The starting design is an antibody Fv set against an SSI family serine proteinase inhibitor from Planosporangium, possibly one domain of the full protein. It lies across several strands and their adjoining loops, making contact mostly through its light chain and heavy CDR-H3.

Target sequence: MTAPSAATLSAARTTLLLTAARGEDGDRVDRTAVLTCAPAGGTHPAASQACGELSSVAGEVAALSEGSGSCILMYDPVTVTLRGWWQGEEKYFRATYSNSCVLHRQTHAVFDF

Starting design: VH: QVQLQESGPGLVAPSQSLSITCTVSGFSLTSYSVNWVRQPPGKGLEWLGMIKKDGSTSYNSALKSRLSISKDNSKSQVFLKMNSLHTDDTARYYCARNNPDFILYWGQGTTLTVSS VL: DIVLTQSPASLSASVGETVTITCRASGNVVYLVAWYQQKQGKSPQLLVYYAQVLVDGVPSRFSGSGSGTQYSLKINSLQPDDFGSYYCQHGDRSATTFGGGTKLEIK

Co-folded model of the target and the binder:
């Protein structure tokens, strides 16, 4: 008796789970998005832009260039995570930003959901 | 192609210890974590623990005092040991590769019967 | 530790019906939920991960949904091949837990 074929994941897949939580510890997540790329999709409201930005750095969020502009100096921290697969390669990123303005300046559309 | 295969003693007496070996192929144990999961007859799946790519381990807190997971990267083998067996430990035991937040690849499992 | 409470424990349904299986977590699991199908005598097989992403090759009549502590697997237009057991799972890089399972039987 042959075993049934297991479902397989595409070797080139990009599927990412993105989270944002108020505070420093990341336990109280209040925003989430699923991001797919090639093709862009999932629940991310700006999937095409986010995919393009991540592609410029091969999925390494920490390598994104800081955007221009000033942020007010208010400490209202937000902790974000990105996890999953970028073109078949496992990715994990976690960081805390001092407020939402700083988050956007550092990560552009990636965590705008 | 990724494969995992369990081998164990089949039958063990109560109060004795279990040792099951998971032999893997198609991937390196330095690149992926491996889980142990069991399933008593007619019942659900129960996670026992995992060994991570760096060799550190995590265990089901209810069973932690009786469990030990280790590996030999060069032999592509993961080992499950469980002490102080009860008849309630009768189950099919699986090893399964972590990906990393979910499990895609399972072994076929090996049956352990704990009986006097 | 996160505990998953899966319901119903068993379910009888006819080919062509739509069924929903639920999984309630003891804390916010943040879309880190997977669903598995297990046929009699076989190993579990992944259907859905990150709460809503179908594994390639899984029929589109399967769908996952939910947020926070409440997650569901929906099977539209049941086929004979869909009968078996279903498990929800929560996991991250360090720990895993499973729901109690749902036996889906043909009526």
């Amino acid at each position: 008796m042959t075993a049934p074929s297991a479902a397989t994941l595409s070797a080139a897949r990009t599927t990412l789970l993105l989270t944002a939580a108020r505070g420093e510890d990341g336990d109280r997540v209040d925003r989430t998005a699923v991001l797919t790329c090639a093709p862009a999709g999932g629940t991310h409201p700006a999937a095409s832009q986010a995919c393009g930005e991540l592609s410029s750095v091969a999925g390494e969020v920490a390598a994104l260039s800081e955007g221009s502009g000033s942020c007010i100096l208010m400490y209202d921290p937000v902790t974000v995570t990105l996890r999953g697969w970028w073109q078949g390669e496992e990715k994990y990123f976690r960081a805390t930003y001092s407020n939402s303005c700083v988050l956007h300046r550092q990560t552009h559309a990636v965590f705008d959901f | 192609q990724v494969q995992l295969q369990e081998s164990g003693p089949g039958l063990v007496a109560p109060s004795q210890s279990l040792s099951i070996t998971c032999t893997v192929s198609g991937f390196s144990l330095t690149s992926y974590s491996v889980n142990w999961v069991r399933q008593p007859p007619g019942k659900g799946l129960e996670w026992l623990g995992m060994i991570k790519k760096d060799g550190s381990t995590s265990y089901n807190s209810a069973l932690k005092s009786r469990l030990s997971i280790s590996k030999d990267n060069s032999k592509s083998q993961v080992f499950l040991k469980m002490n102080s067996l009860h008849t309630d430990d009768t189950a099919r035991y699986y090893c399964a590769r972590n990906n990393p937040d979910f499990i895609l690849y399972w072994g076929q499992g090996t049956t352990l019967t704990v009986s006097s | 530790d996160i505990v998953l409470t899966q319901s119903p424990a068993s379910l009888s349904a006819s080919v062509g019906e739509t069924v929903t299986i639920t999984c309630r977590a003891s804390g916010n699991v943040v879309y880190l939920v997977a669903w598995y199908q297990q046929k009699q005598g076989k190993s579990p097989q992944l259907l859905v991960y990150y709460a809503q992403v179908l594994v390639d090759g899984v029929p589109s009549r399967f769908s996952g949904s939910g947020s926070g502590t409440q997650y569901s697997l929906k099977i539209n237009s049941l086929q004979p091949d869909d009968f078996g057991s279903y498990y929800c799972q929560h996991g991250d890089r360090s720990a895993t837990t499973f729901g109690g399972g749902t036996k889906l039987e043909i009526k």

Residues are numbered sequentially along each chain, and those not marked heavy or light belong to the target. In CDR-H3, heavy Pro100 rests against Trp85 and Glu90, heavy Asp101 forms a salt bridge with Arg83, and heavy Phe102 and Leu104 meet Leu9. Light CDR-L1 and CDR-L2 cover a patch that includes Thr15, Leu17 and Val34, while light Arg93 pairs with Glu90. All structures and effects described here come from computation, not from experiment. Each design is made from, and compared with, the best so far, called the incumbent.

The first design carries heavy P100M, and computed binding goes up. Proline touches Trp85 and Glu90, whereas methionine keeps both and reaches Arg83 as well. Its long, flexible side chain probably fits better between the indole ring and the aliphatic stems of the charged residues. Nearby, light Tyr49 gains contact with Trp85, and heavy Phe102 leaves Leu9. This design becomes the incumbent.

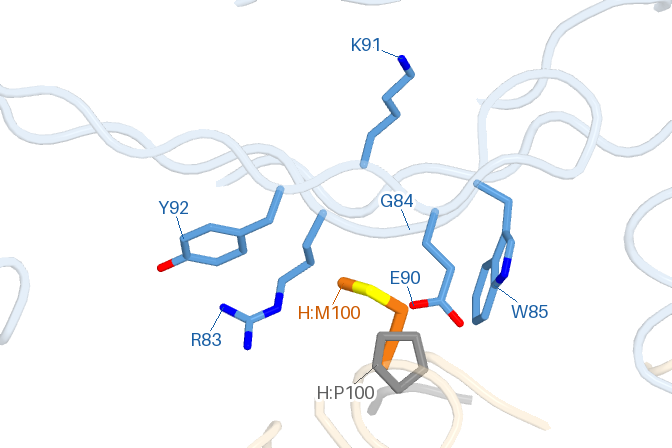
Heavy P100M beside Arg83, Trp85 and Glu90, with the old side chain in gray, the new one in orange and target residues in blue. Only one of the repeated predictions is pictured each time, with dashes for its possible hydrogen bonds; some don't hold up in repeat predictions, and the text doesn't count them.

With heavy F102N and light Y50H, computed binding goes down sharply. Heavy Phe102 only grazes Trp85, and asparagine makes no lasting contact. Light Tyr50 spans Leu17, Gly84 and Trp85, but histidine keeps only Leu17 of these and meets Arg83 instead. Heavy Met100 also loses Trp85. The smaller, more polar ring may cover this patch poorly, although the two mutations are not tested apart. Neither is kept.

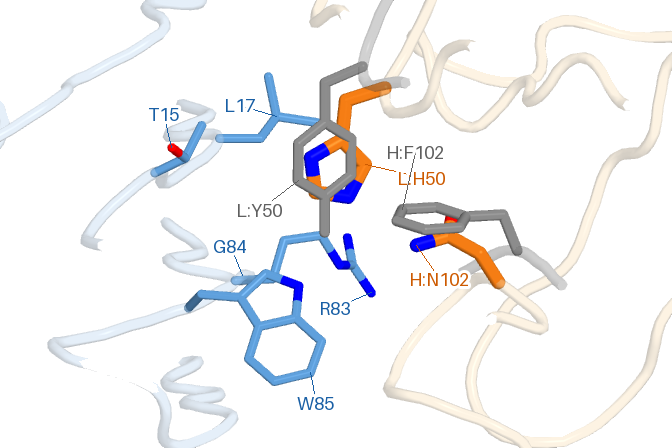
Light Y50H and heavy F102N, shown with Leu17, Arg83, Gly84 and Trp85.

Heavy N99D with light V55E makes computed binding go up. In CDR-L2, light Val55 touches Pro4, whereas glutamate forms a salt bridge with Arg13, taking over that partner from light Asp56. Heavy Asp99 sits more firmly against Trp85 than the asparagine does, despite being near the like charge of Glu90. The Fv also repositions, so that Glu90 gains a salt bridge with heavy Lys53 and a backbone hydrogen bond involving heavy Met100. These polar pairings plausibly outweigh the repulsion, and both mutations pass into the incumbent.

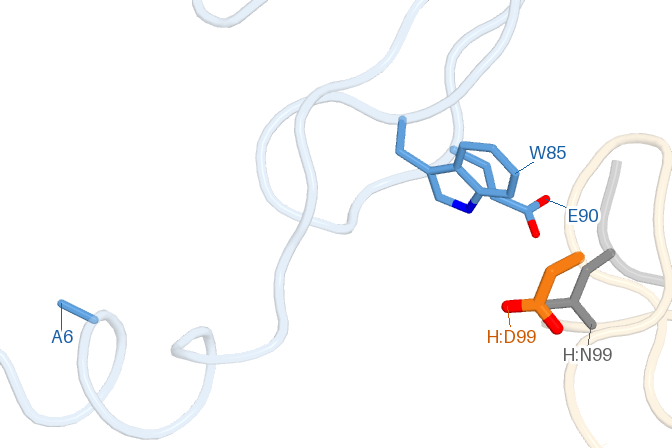
Heavy N99D near Trp85 and Glu90.

The next design, heavy D99N with light G91T, sends computed binding down. The restored asparagine still touches Trp85 and removes a negative charge near Glu90. However, the bridge from heavy Lys53 to Glu90 disappears, and heavy Met100 comes away from Gly84 and Trp85. Light position 91 has no persistent target contact as either residue. One or both mutations may disturb the seating of CDR-H3, at a greater cost than the relief of repulsion repays. The incumbent stands.

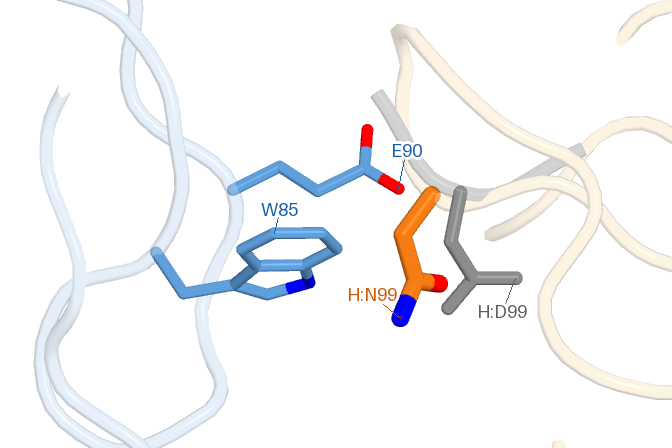
Heavy D99N with Trp85 and Glu90.

For light Y49S alone, computed binding goes down by a large margin. Light Tyr49 is a framework residue, yet it hydrogen bonds to Arg13 and Thr15 and lies against both, as well as Trp85. Serine retains only the contact with Trp85. It too has a hydroxyl, but presumably cannot deliver it far enough or replace the surface of the ring. The tyrosine stays.

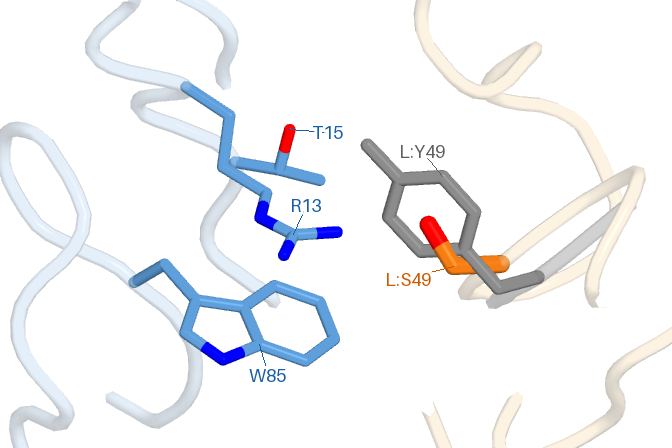
Light Y49S with Arg13, Thr15 and Trp85.

When light Y31M/Q52L is introduced, computed binding goes up. The partners do not change: light position 31 touches Leu17, and light position 52 touches Val34. Both are aliphatic strand residues, so methionine and leucine may match them better than side chains with polar tips, which are costly to shield from water. The contacts do not reveal which mutation matters more, and the incumbent takes both.

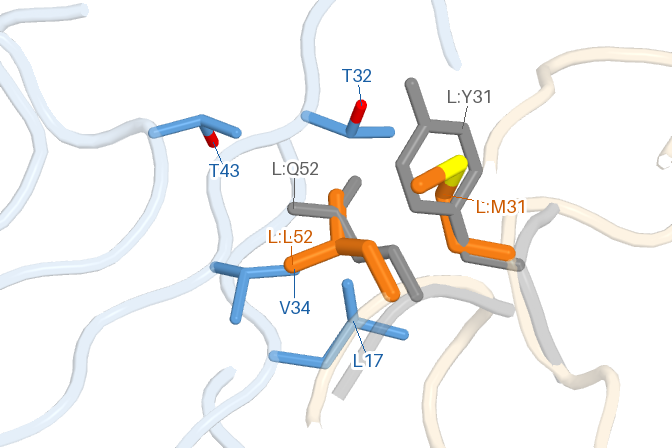
Light Y31M/Q52L with Leu17, Thr32 and Val34.

Heavy F102A with light V30A leaves computed binding essentially unchanged. Alanine at heavy 102 gives up a marginal contact with Trp85, while alanine at light 30 still reaches Val29. Light Met31 moves from Leu17 to Thr32, and light Asn28 gains a hydrogen bond to the Val29 backbone. The apparent tolerance for losing heavy Phe102 points toward light Y50H as the cause of the earlier drop, though asparagine need not behave like alanine. Neither alanine is adopted.

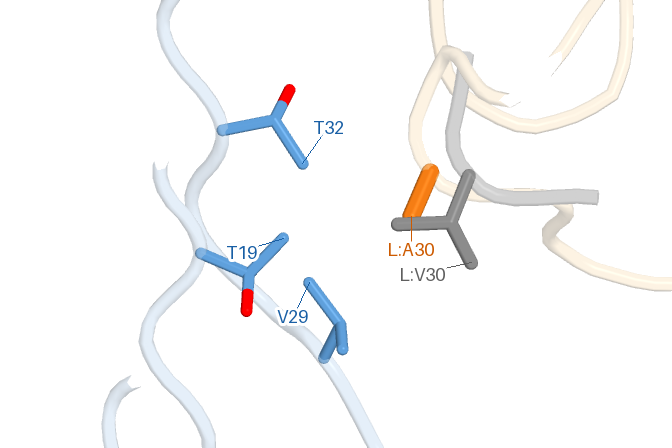
Light V30A with Thr19, Val29 and Thr32.

Computed binding also holds level with heavy D101E/L104F. Glutamate preserves the salt bridge that aspartate makes with Arg83, suggesting that charge matters more here than length. Heavy Leu104 only brushes Arg13 and Trp85, and phenylalanine makes fuller contact with the latter, while light Leu32 loses Arg83. With no net benefit, the incumbent remains.

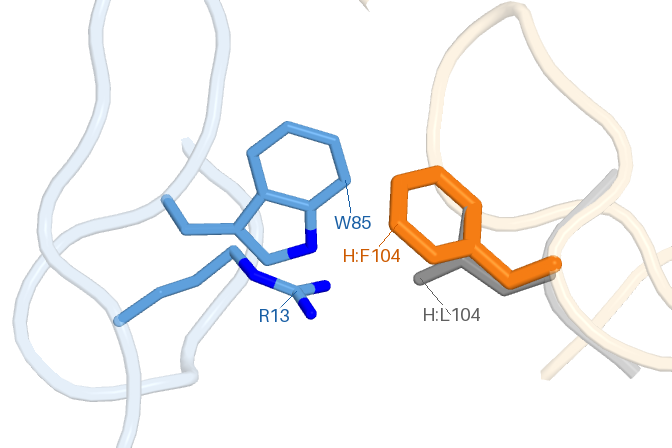
Heavy L104F with Arg13 and Trp85.

Combining heavy M100I and light E55M drives computed binding far down. Isoleucine keeps Gly84, Trp85 and Glu90 but loses Arg83 and the backbone hydrogen bond to Glu90. The bridge from heavy Lys53 goes too. At light 55, methionine exchanges the salt bridge with Arg13 for contacts with Ala7, Thr8 and Leu9. The shorter, branched residue in CDR-H3 and the missing charge in CDR-L2 could each contribute, and both are discarded.

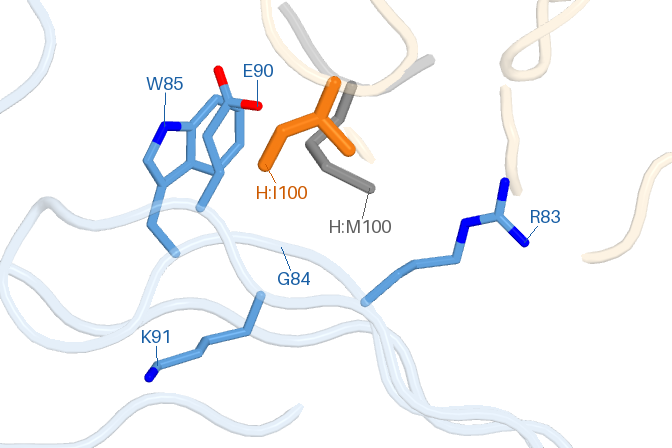
Heavy M100I with Arg83, Gly84, Trp85 and Glu90.

Light V30T/R93F has no clear effect on computed binding. Threonine, similar in shape to valine, maintains the contact with Val29. In the incumbent, light Arg93 of CDR-L3 lies against Tyr92 and near the like charge of Arg83, no longer paired with Glu90. Phenylalanine keeps Tyr92 and removes that charge, while light Met31 trades Leu17 for Thr32 and Val34. The repulsion may be mild, and the mutations are not retained.

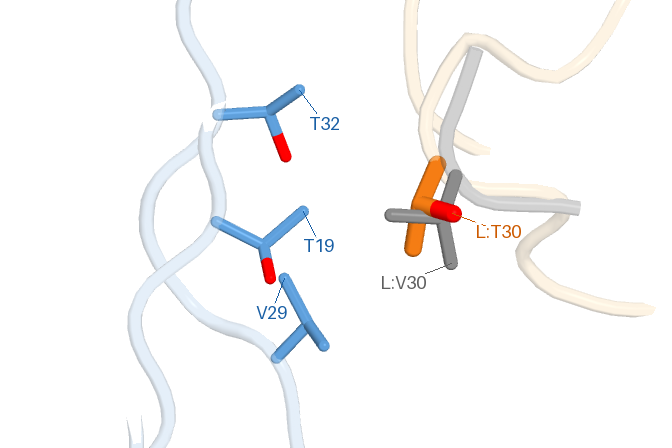
Light V30T with Thr19, Val29 and Thr32.

With light Y50F/R93G, computed binding again stays about where it is. Phenylalanine preserves the tyrosine's contacts with Leu17, Gly84 and Trp85 and adds Thr15 and Leu16, whereas glycine at light 93 abandons Tyr92. Unless opposing effects cancel, the hydroxyl at light 50 and the side chain at light 93 both appear dispensable. The incumbent is unchanged.

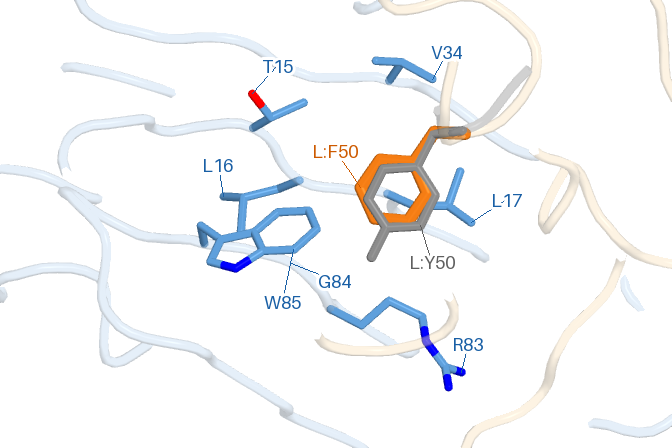
Light Y50F with Thr15, Leu16, Leu17, Gly84 and Trp85.

Heavy M100P with light E55A brings computed binding steeply down. Proline retains Trp85 and Glu90 but loses Arg83, Gly84 and the backbone hydrogen bond. Alanine cannot pair with Arg13 and only skims Ala7, Thr8 and Leu9. The Fv settles differently, with heavy Phe102 and Leu104 back on Leu9 as at the start, and light Tyr49 off Trp85. The result agrees with the earlier advantage of methionine over proline, though the lost salt bridge may share the blame. The design is set aside.

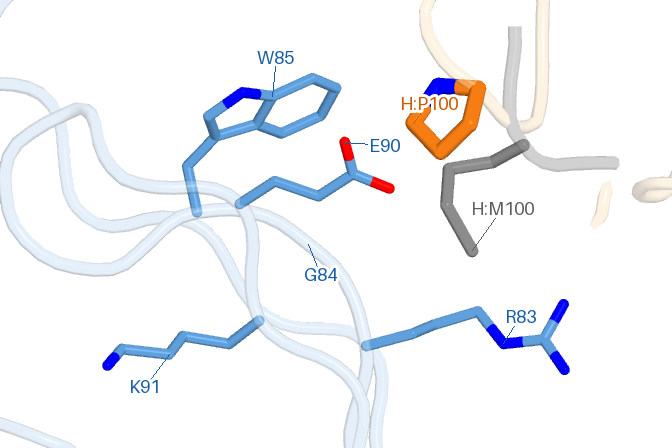
Heavy M100P with Arg83, Gly84, Trp85 and Glu90.

The single mutation light L52M leaves computed binding much the same. Methionine touches Val34, as leucine does, and extends to Thr43. Either nonpolar side chain seems to cover the valine adequately, so leucine stays.

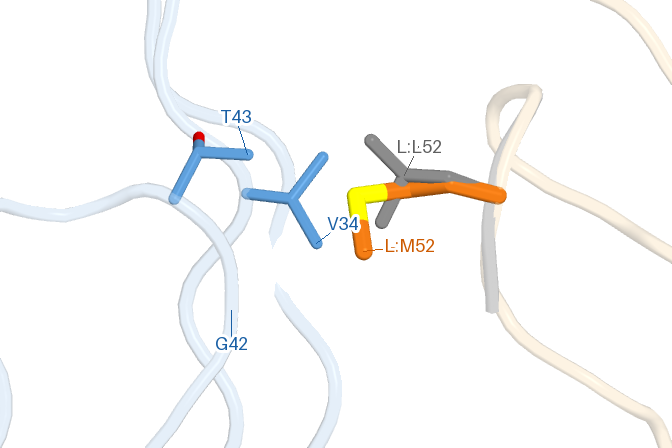
Light L52M with Val34 and Thr43.

Under heavy L104I, computed binding is likewise steady. Isoleucine turns the leucine's glancing approach to Arg13 and Trp85 into a definite contact with Trp85. As with phenylalanine here, closer contact yields no evident gain, which suggests a peripheral position. The mutation is not carried forward.

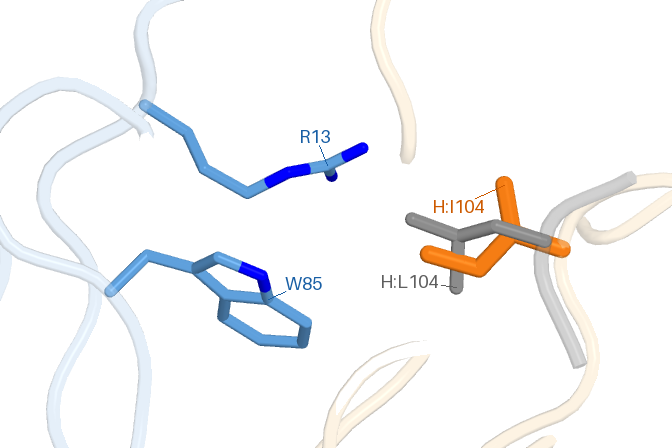
Heavy L104I with Arg13 and Trp85.

Light R93K makes no appreciable difference to computed binding. Lysine keeps the positive charge but no longer sits close to Arg83, and it hardly reaches Tyr92. Together with the phenylalanine and glycine designs, this implies that little depends on this side chain. Arginine remains.

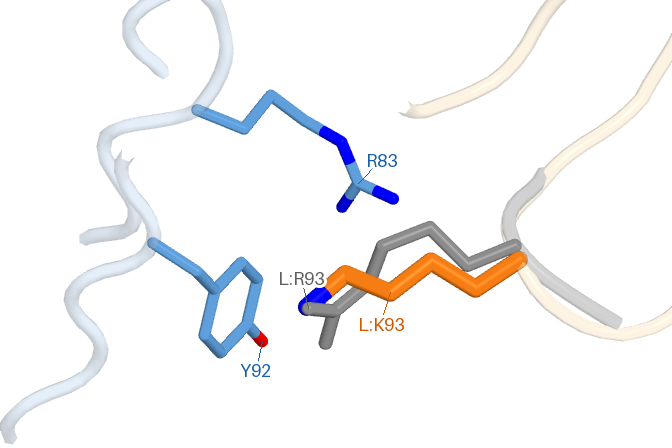
Light R93K with Arg83 and Tyr92.

Pairing heavy L104F with light Y50W makes computed binding go down. Phenylalanine again rests on Trp85. Tryptophan at light 50 keeps the tyrosine's partners and spreads onto Thr15, Leu16 and Arg83, while heavy Met100 loses Arg83 and its backbone hydrogen bond to Glu90. Since heavy L104F appeared in a neutral design earlier, the likelier cause is the larger ring crowding CDR-H3, although it is not tested alone. The incumbent is retained.

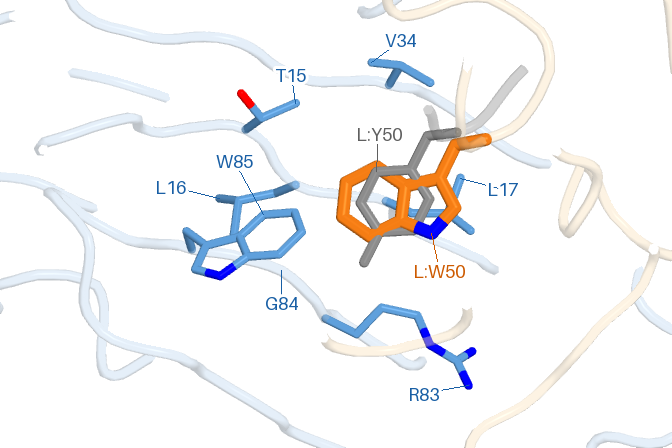
Light Y50W with Thr15, Leu17, Arg83, Gly84 and Trp85.

The best design overall therefore carries heavy N99D/P100M and light Y31M/Q52L/V55E. Its computed binding is far above that of the starting design, and its interface is predicted with confidence.

Final design: VH: QVQLQESGPGLVAPSQSLSITCTVSGFSLTSYSVNWVRQPPGKGLEWLGMIKKDGSTSYNSALKSRLSISKDNSKSQVFLKMNSLHTDDTARYYCARNDMDFILYWGQGTTLTVSS VL: DIVLTQSPASLSASVGETVTITCRASGNVVMLVAWYQQKQGKSPQLLVYYALVLEDGVPSRFSGSGSGTQYSLKINSLQPDDFGSYYCQHGDRSATTFGGGTKLEIK

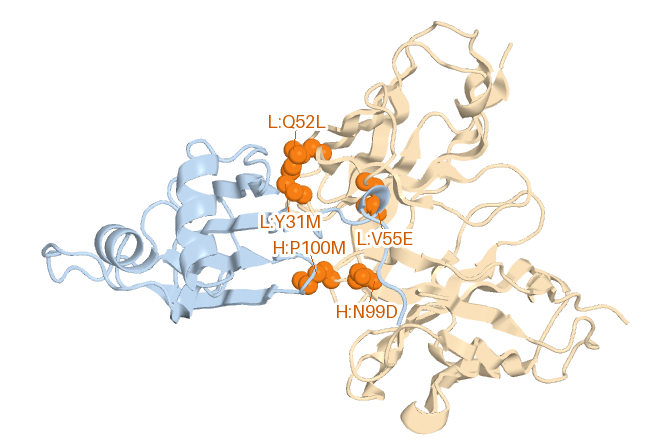
The final complex, with the target in pale blue, the binder in pale orange and the side chains that differ from the start as orange spheres.

For this target, the predictions favor close coverage of the surface around Gly84 and Trp85, flanked by complementary charges. The best-supported choices are a long, flexible methionine at heavy 100 and a tyrosine at light 49 that can hydrogen bond to Arg13 and Thr15. Light 50 suits a six-membered aromatic ring, either tyrosine or phenylalanine. The favored charge pattern places glutamate at light 55 against Arg13, an acidic residue at heavy 101 against Arg83, and heavy Lys53 against Glu90. Heavy Asp99 accompanies this arrangement despite its nearness to Glu90. Methionine at light 31 and leucine or methionine at light 52 suit Leu17 and Val34.

The predictions argue against serine at light 49 and proline at heavy 100. On the evidence of paired mutations, they also disfavor isoleucine at heavy 100, histidine or tryptophan at light 50, and an uncharged residue at light 55. Light 30 and 93 and heavy 102 and 104 appear more permissive, and extra contact at the edge of the interface brings no clear computed reward.